# Fitting a nanobody to a MIP18 family-like protein

The surface this nanobody covers is a patch of loops and helices on a MIP18 family-like domain-containing protein. It offers an acidic loop, a proline-containing turn and a helix bearing methionine and phenylalanine side chains.

Target: MKNVEERVLAALKKVLDPELGVNVVDLGLLRGIEISEGPIIKIKMTLTTPGCPMGFFILGMAKKKVEEEVKEAKEVSVKLVLDPPWTPLDLTEEGRRILKERLNYDPVELYLKRYGPKKEG

Starting nanobody: EVQLVESGGGLVQPGRSLTLSCAASGFDVGKYAAGWYRQAPGKQRELVAAIFKDDTILADSVKGRFTISRDNAKNSIYLQMNSLRPEDTALYYCAAEKSSLSLEAYWGQGTQVTVSS

Computed backbone of the complex, before any changes:
């Protein structure tokens, strides 16, 4: 049997951005998981764009999915953490791969071109 | 032109019910994550309810009292608010967004719900 943290991670990987088809873990939105007796599950997540309606829907779906997959949990909470801000560097390799296919450009490469280390010429 | 237009707000006594409606035009609301948010004076905007495809989300404070639904034929979403309490008093916004990376989030103007004796 998987431990509670592994089951929480598996549940979060089922929570997708509905247009992009990338789960919240691969989008780099997960900032931490704390599990204490009960079990009481506290999840810290960020958003790509603070204050957007989709962002709050995704946080709600994350809470709902973990509650559905870890039924023994006494409490599940998802807290929004905005510092440090999300950047494309937070994407996992798989998230980056999927986004490259969906967007027809590489969001990490574009970010680094604009904000990354300067090349020596 | 893209619009979200809320209606149905008003002044009601505690324990009563209201139905909020949000009519979308210029896009298919069924392809978006759509929902209701509220903001009370001096507080941050908070999620009340959201719907995408067959999935719905309700804030803990409204579970058992509020229901969200979507009518794709009317391109509208609805919030049924039962057993209203003074703490439900807020400006209620309809909103829709296609993805977490999208800058295309659409918000309505808001409709005021006031629950008072």
């Amino acid at each position: 049997m998987k431990n509670v943290e592994e089951r929480v991670l598996a549940a979060l990987k089922k929570v997708l951005d509905p247009e992009l088809g990338v789960n919240v873990v691969d989008l780099g939105l997960l900032r931490g998981i704390e599990i204490s007796e009960g079990p009481i599950i506290k999840i810290k997540m960020t958003l790509t764009t603070p204050g957007c309606p989709m962002g709050f829907f995704i946080l709600g779906m994350a809470k709902k999915k973990v509650e559905e997959e870890v039924k023994e949990a006494k409490e599940v909470s998802v807290k929004l953490v905005l510092d440090p801000p999300w950047t494309p560097l937070d994407l996992t390799e798989e998230g980056r791969r999927i986004l490259k296919e969906r967007l027809n450009y590489d969001p990490v490469e574009l970010y680094l071109k604009r904000y990354g280390p300067k090349k020596e010429g | 032109e893209v619009q979200l237009v809320e209606s149905g707000g008003g002044l009601v006594q505690p324990g009563r019910s209201l139905t909020l409606s949000c009519a979308a035009s210029g896009f298919d609301v069924g392809k978006y994550a759509a929902g209701w948010y509220r903001q009370a004076p001096g507080k941050q905007r908070e999620l009340v309810a959201a719907i995408f495809k067959d999935d719905t989300i309700l804030a803990d404070s409204v579970k058992g009292r509020f229901t969200i639904s979507r009518d794709n034929a009317k391109n509208s979403i609805y919030l049924q608010m039962n057993s209203l309490r003074p703490e439900d008093t807020a400006l209620y916004y309809c909103a829709a967004e296609k993805s977490s990376l999208s800058l295309e989030a659409y918000w309505g103007q808001g409709t005021q719900v006031t629950v008072s004796s």

All structures and binding effects here are predictions, and none comes from an experiment. Residues are numbered sequentially along each chain, without an antibody numbering scheme. Each variant is built on the best design so far, called the parent, and CDR1, CDR2 and CDR3 are the nanobody's variable loops.

## 1. I57Q/E97L/S99H

Q: Binder I57 rests on target F57, G60, M61 and K64. Binder E97 touches target C52, P53 and M54, and binder S99 meets target E19 and L20. Does I57Q/E97L/S99H weaken the interaction?

A: Yes, the predicted interaction weakens, and the parent stays. No reliable pose emerges, though polar glutamine may suit the largely hydrophobic helix poorly.

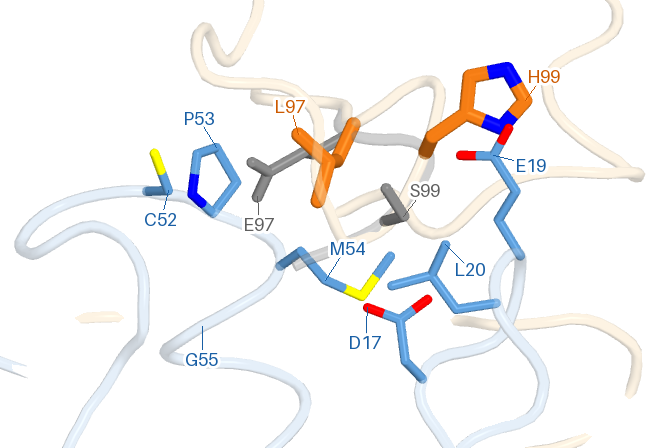
E97L/S99H is overlaid on the parent's pose near target E19, L20, P53 and M54, with old side chains gray, new ones orange and target residues blue. Dashes in these pictures mark polar contacts in a single prediction; the description keeps to bonds found in a majority of the models.

## 2. A33G/D55S/T56H

Q: Binder A33 touches target M54 and F57, D55 touches target M61, and the T56 backbone hydrogen-bonds to target K64. Does the A33G/D55S/T56H variant bind less well than the parent?

A: Yes, it is predicted to bind less well. Its placement is uncertain, so lost packing from the alanine methyl group is only one possible cause.

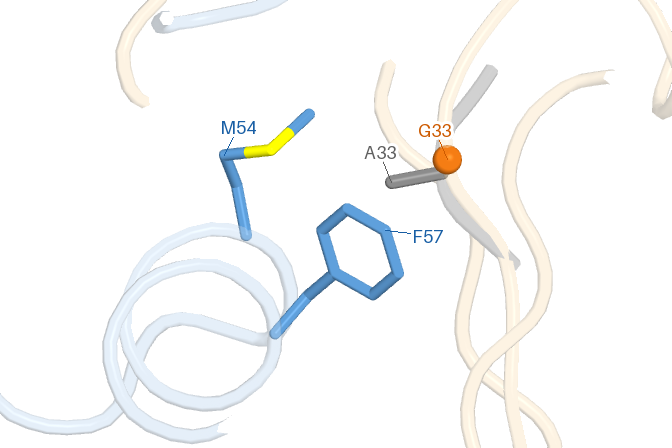
A33G is overlaid on the parent's pose beside target M54 and F57.

## 3. A50L/D55G/A105S

Q: Binder A50, D55 and A105 lie against target F57, M61 and P53, respectively. Does A50L/D55G/A105S strengthen or weaken the complex?

A: It weakens the modelled complex. The new contacts cannot be read reliably, but leucine may crowd a place where alanine fits.

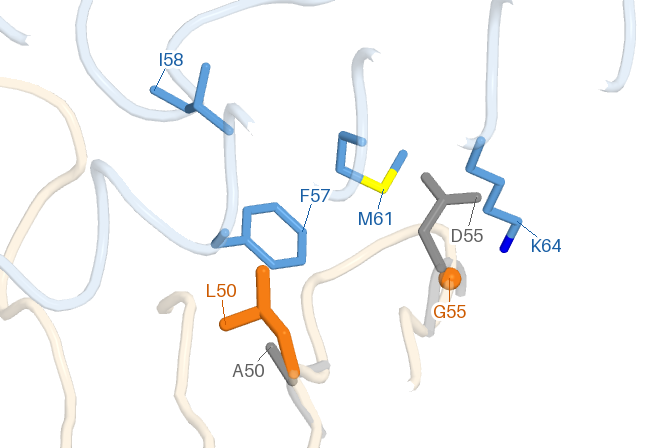
A50L/D55G is superimposed on the parent's pose near target F57 and M61.

## 4. S100P

Q: In CDR3, binder S100 hydrogen-bonds to target D17 and T48 through its backbone, and to D17 through its side chain. Could S100P give the binder a tighter hold?

A: No, the predicted hold is looser, with no dependable pose. Proline lacks a backbone NH and restricts the chain, so it probably disrupts this bonding arrangement.

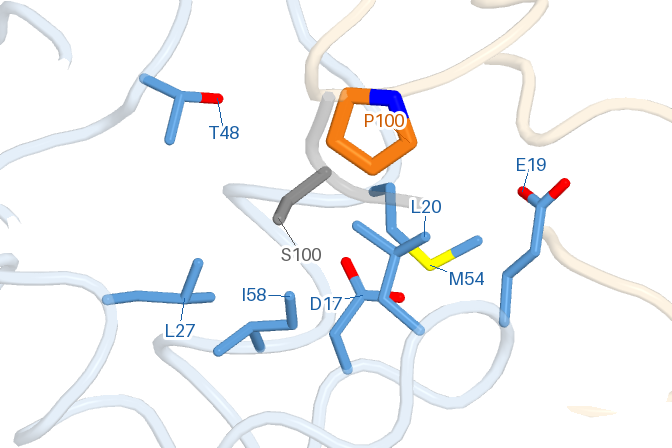
S100P is shown with target D17, L20 and T48.

## 5. F52P/D55S/S100Y

Q: Binder F52 contacts target P18 and F57, D55 meets target M61, and S100 bonds to target D17 and T48. Does F52P/D55S/S100Y weaken the interaction?

A: Yes, the computed interaction weakens. The geometry is unresolved, and either losing an aromatic ring in CDR2 or adding one in CDR3 could be responsible.

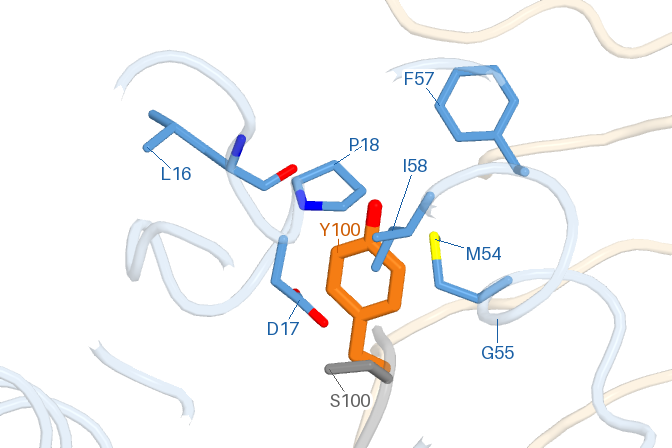
S100Y is placed on the parent's pose near target D17, M54 and I58.

## 6. A33Y/I57H/K98E

Q: Binder A33 and I57 both touch target F57 and nearby helix residues, while binder K98 lies against target E19. Does A33Y/I57H/K98E bind less well than the parent?

A: Yes, it is expected to bind less well. No clear pose shows why, although the new glutamate might repel target E19 and tyrosine might crowd the helix.

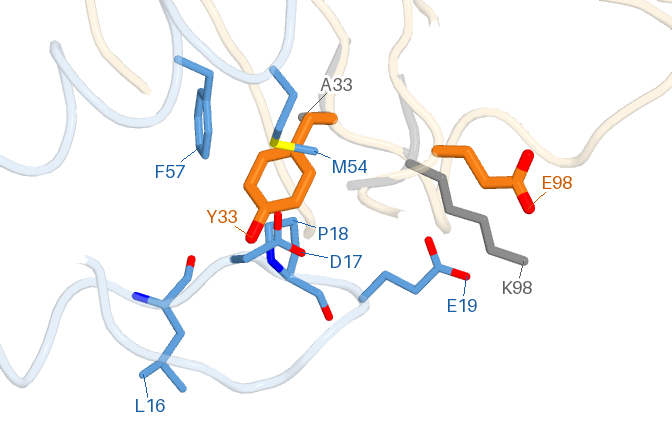
A33Y/K98E is overlaid on the parent's pose with target E19, M54 and F57.

## 7. A50K/F52V/L103T

Q: Binder A50 and F52 share target F57, with F52 also reaching target P18. Binder L103 only grazes target T49. Does A50K/F52V/L103T strengthen or weaken the complex?

A: It weakens the predicted complex and leaves the pose uncertain. Adding charge and removing an aromatic ring beside target F57 could both be costly.

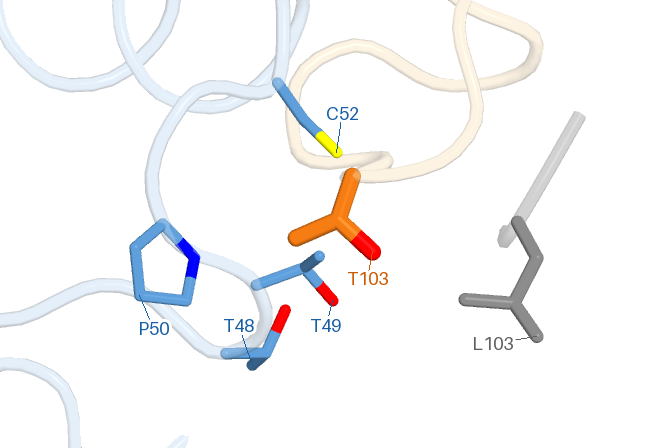
Binder L103T is superimposed on the parent's pose near target T49, P50 and C52.

## 8. E97S

Q: Binder E97, in CDR3, lies against target C52, P53 and M54 and hydrogen-bonds to the M54 backbone. Could E97S give a tighter hold?

A: Yes, the predicted hold is tighter, and this variant becomes the parent. Serine keeps the hydrogen bond and the contact with target P53. It probably supplies the useful polar group without the cost of burying a charge among nonpolar residues.

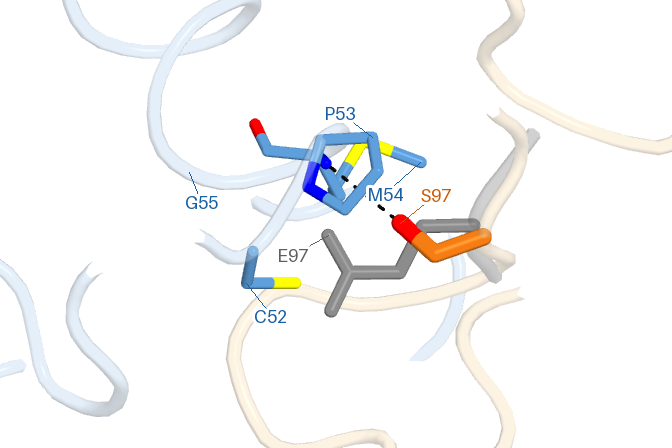
E97S is shown beside target C52, P53 and M54.

## 9. A96I/S97R/S102R

Q: Binder S97 now touches target P53 and bonds to the M54 backbone. Binder A96 and S102 merely brush target P53 and C52, respectively. Does A96I/S97R/S102R weaken the interaction?

A: Yes, the predicted interaction weakens greatly. No trustworthy pose results, but three larger side chains, two of them charged, may overfill the space around CDR3.

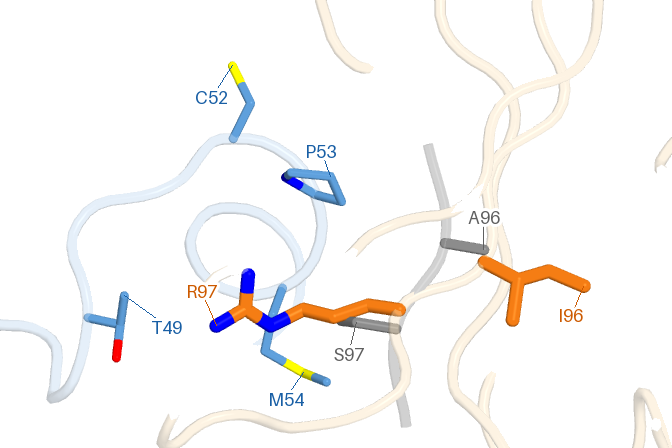
A96I/S97R is shown with target C52, P53 and M54.

## 10. K98F/S100N/L101I

Q: Binder K98 touches target E19, S100 bonds to target D17 and T48, and L101 nestles among target L20, T48 and L99. Does K98F/S100N/L101I bind less well than the parent?

A: Yes, far less well in the prediction. Its contacts are undetermined. This stretch may need a precise shape, though no single replacement can be blamed.

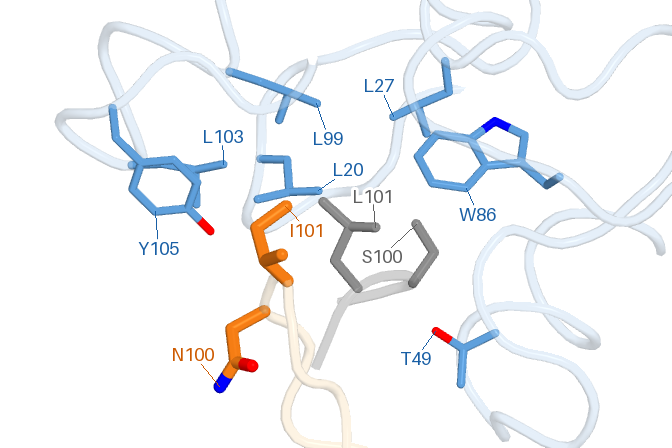
S100N/L101I is placed on the parent's pose near target L20, W86 and L99.

## 11. S97P

Q: Binder S97 sits against target P53 and bonds to the backbone of target M54. Does S97P strengthen or weaken the complex?

A: It sharply weakens the modelled complex, and no convincing pose remains. Proline has no hydroxyl to make that bond and may also distort CDR3.

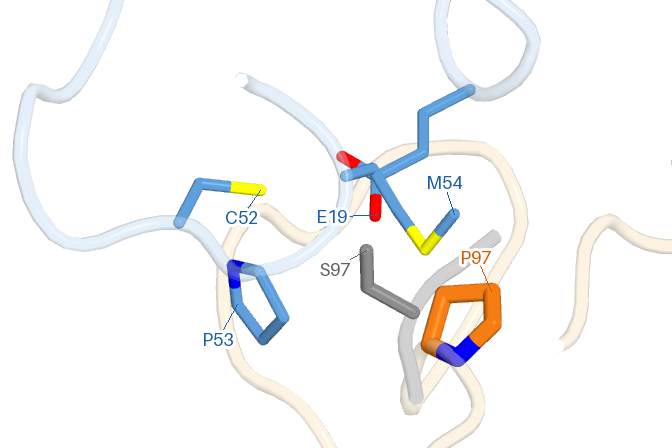
S97P is shown near target C52, P53 and M54.

## 12. A50W

Q: Binder A50, in CDR2, rests against target F57. Could A50W give a tighter hold?

A: No, the computed hold is much looser. Aromatic rings can pack well together, but they need room. Although the pose is unresolved, this lone replacement suggests that tryptophan is too large here.

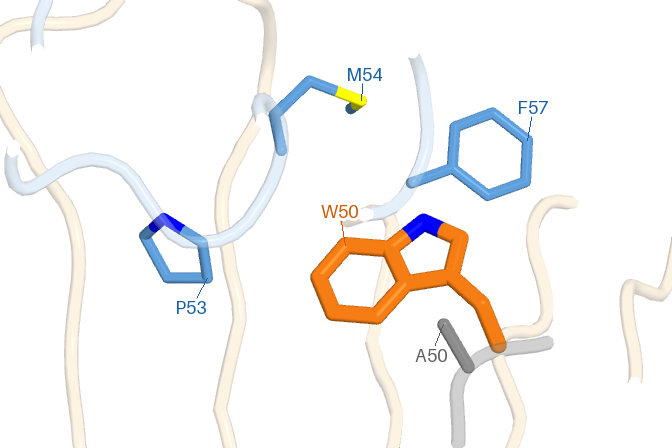
A50W is shown with target P53, M54 and F57.

## 13. A50Y/A96F/S99Y

Q: Binder A50 meets target F57, A96 grazes target P53, and S99 touches target E19 and L20. Does A50Y/A96F/S99Y weaken the interaction?

A: Yes, the predicted loss is large. Crowding from three new rings is plausible, though there is no reliable geometry to confirm it.

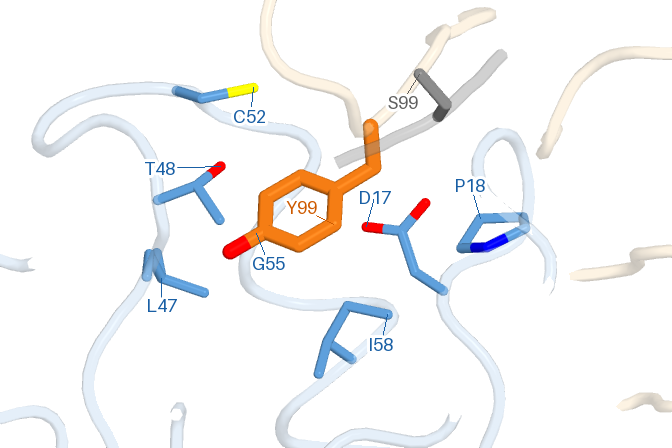
S99Y is shown with target D17, P18, T48 and C52.

## 14. I57F/S99A/L101F

Q: Binder I57 covers target F57, G60 and M61, S99 meets target E19 and L20, and L101 contacts target L20, T48 and L99. Does I57F/S99A/L101F bind less well than the parent?

A: Yes, it is predicted to bind less well. The binder's new F57 only brushes target F56, and its A99 skims target D17, E19 and M54. Binder F101 trades target L99 for W86. Elsewhere, binder A33 gains target P53, but D55 loses target M61 and K98 loses target E19. Thinner packing on both the helix and the acidic loop may explain the decline.

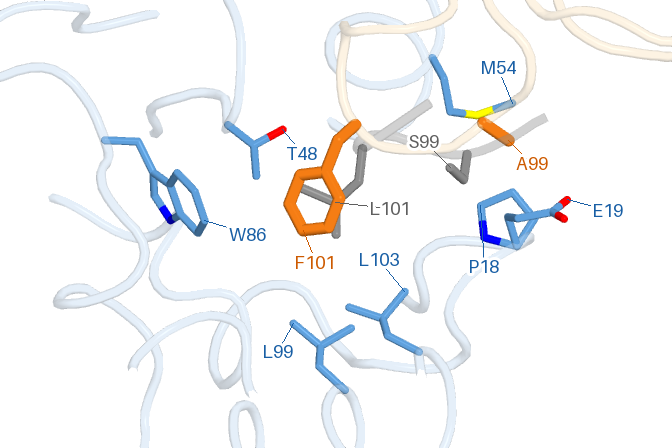
S99A/L101F is shown with target E19, T48, W86 and L99.

## 15. S99N/S100A/S102G

Q: Binder S99 lies on target E19 and L20, S100 bonds to target D17 and T48, and S102 grazes target C52. Does S99N/S100A/S102G strengthen or weaken the complex?

A: It strengthens the predicted complex, and all three replacements join E97S in the parent. Binder N99 keeps the packing and adds a hydrogen bond to target E19. Binder A100 gives up the side-chain bond but retains the backbone bonds, and G102 lightly touches target T49 and C52.

Binder D55 loses target M61, while binder K63 no longer sits near the like-charged target K63. The new bond and reduced repulsion could both help, but the replacements' contributions cannot be separated.

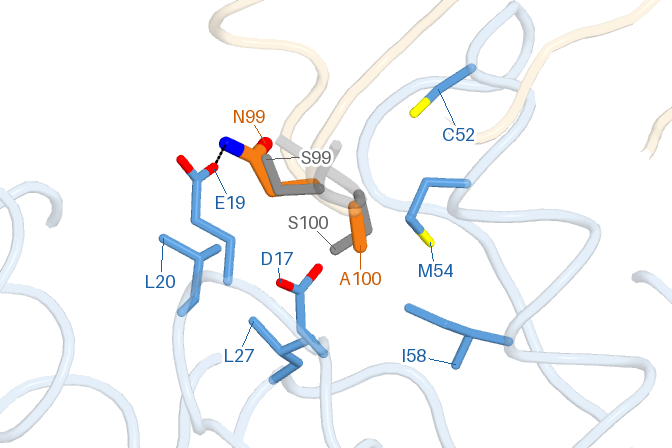
S99N/S100A is shown beside target D17, E19 and L20.

## 16. G30S/I57L/N99S

Q: Binder G30 has no steady target partner, I57 touches target F57 and G60, and N99 bonds to target E19. Could G30S/I57L/N99S give a tighter hold?

A: No, the modelled hold loosens, so the parent stays. Binder S30 remains without a steady contact, and L57 only skims target F56 and F57. Binder S99 touches target E19 and L20 without the hydrogen bond, and the L101 backbone loses a bond to target T49. Lost bonds and poorer helix packing may both contribute.

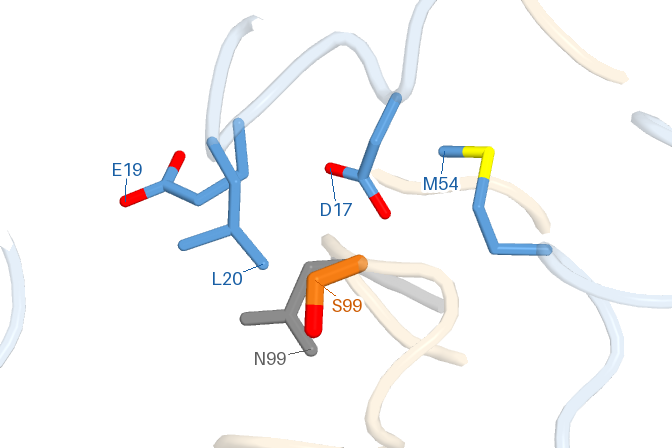
N99S is shown near target D17, E19 and L20.

## 17. F52Y/D55R/E104G

Q: Binder F52 contacts target P18, M54 and F57, D55 now touches target F57, and E104 has no steady target contact. Does F52Y/D55R/E104G weaken the interaction?

A: No, the predicted interaction tightens greatly, and all three replacements are kept. Binder Y52 retains target M54 and F57, R55 lies against target F57, and G104 still has no steady partner.

Elsewhere, binder Y37 gains a hydrogen bond to the target G51 backbone, I57 gains target F56, and S97 gains target C52. In exchange, binder Y37 loses target F56, N99 loses its packing against target E19, and A100 loses its bond to target T48. Arginine may suit an aromatic neighbour better than aspartate does, but these mixed changes do not clearly explain so large a gain.

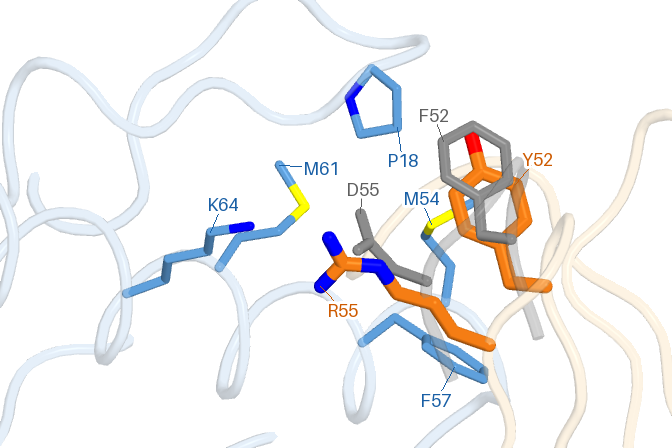
F52Y/D55R is shown with target P18, M54 and F57.

## What this target wants from a binder

The best design carries F52Y/D55R/E97S/S99N/S100A/S102G/E104G. Its interface is modelled with confidence, and it is predicted to bind far better than the starting nanobody.

Best design: EVQLVESGGGLVQPGRSLTLSCAASGFDVGKYAAGWYRQAPGKQRELVAAIYKDRTILADSVKGRFTISRDNAKNSIYLQMNSLRPEDTALYYCAASKNALGLGAYWGQGTQVTVSS

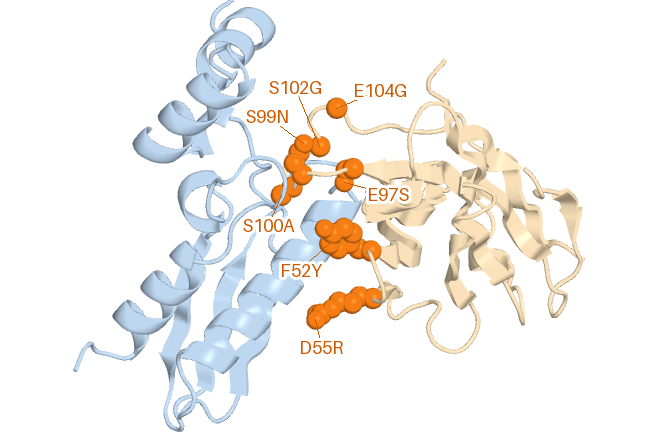
The whole complex shows the target in pale blue and the binder in pale orange, with side chains that differ from the start as orange spheres.

Over target P53, M54, F56 and F57, the predictions favor small residues alongside larger packing groups: alanine at binder positions 33 and 50, an aromatic ring at 52 and isoleucine at 57. Binder Y52, R55 and G104 are supported only as a set. The nanobody's framework also takes part, with Y37 on target G51 and P53, L47 on target F56 and W107 on target P50.

In CDR3, they favor a small, neutral hydrogen-bonding residue at 97 facing the target M54 backbone, the only gain traced to a single replacement. They also favor asparagine at 99 to bond with target E19, a small residue at 100 whose backbone can bond to target D17, and leucine at 101 against target L20, L27 and W86.

The predictions argue most directly against proline at binder positions 97 and 100 and tryptophan at 50. Other bulky residues at those positions, and replacements of binder I57, also look unfavorable, although that evidence comes only from variants with several changes.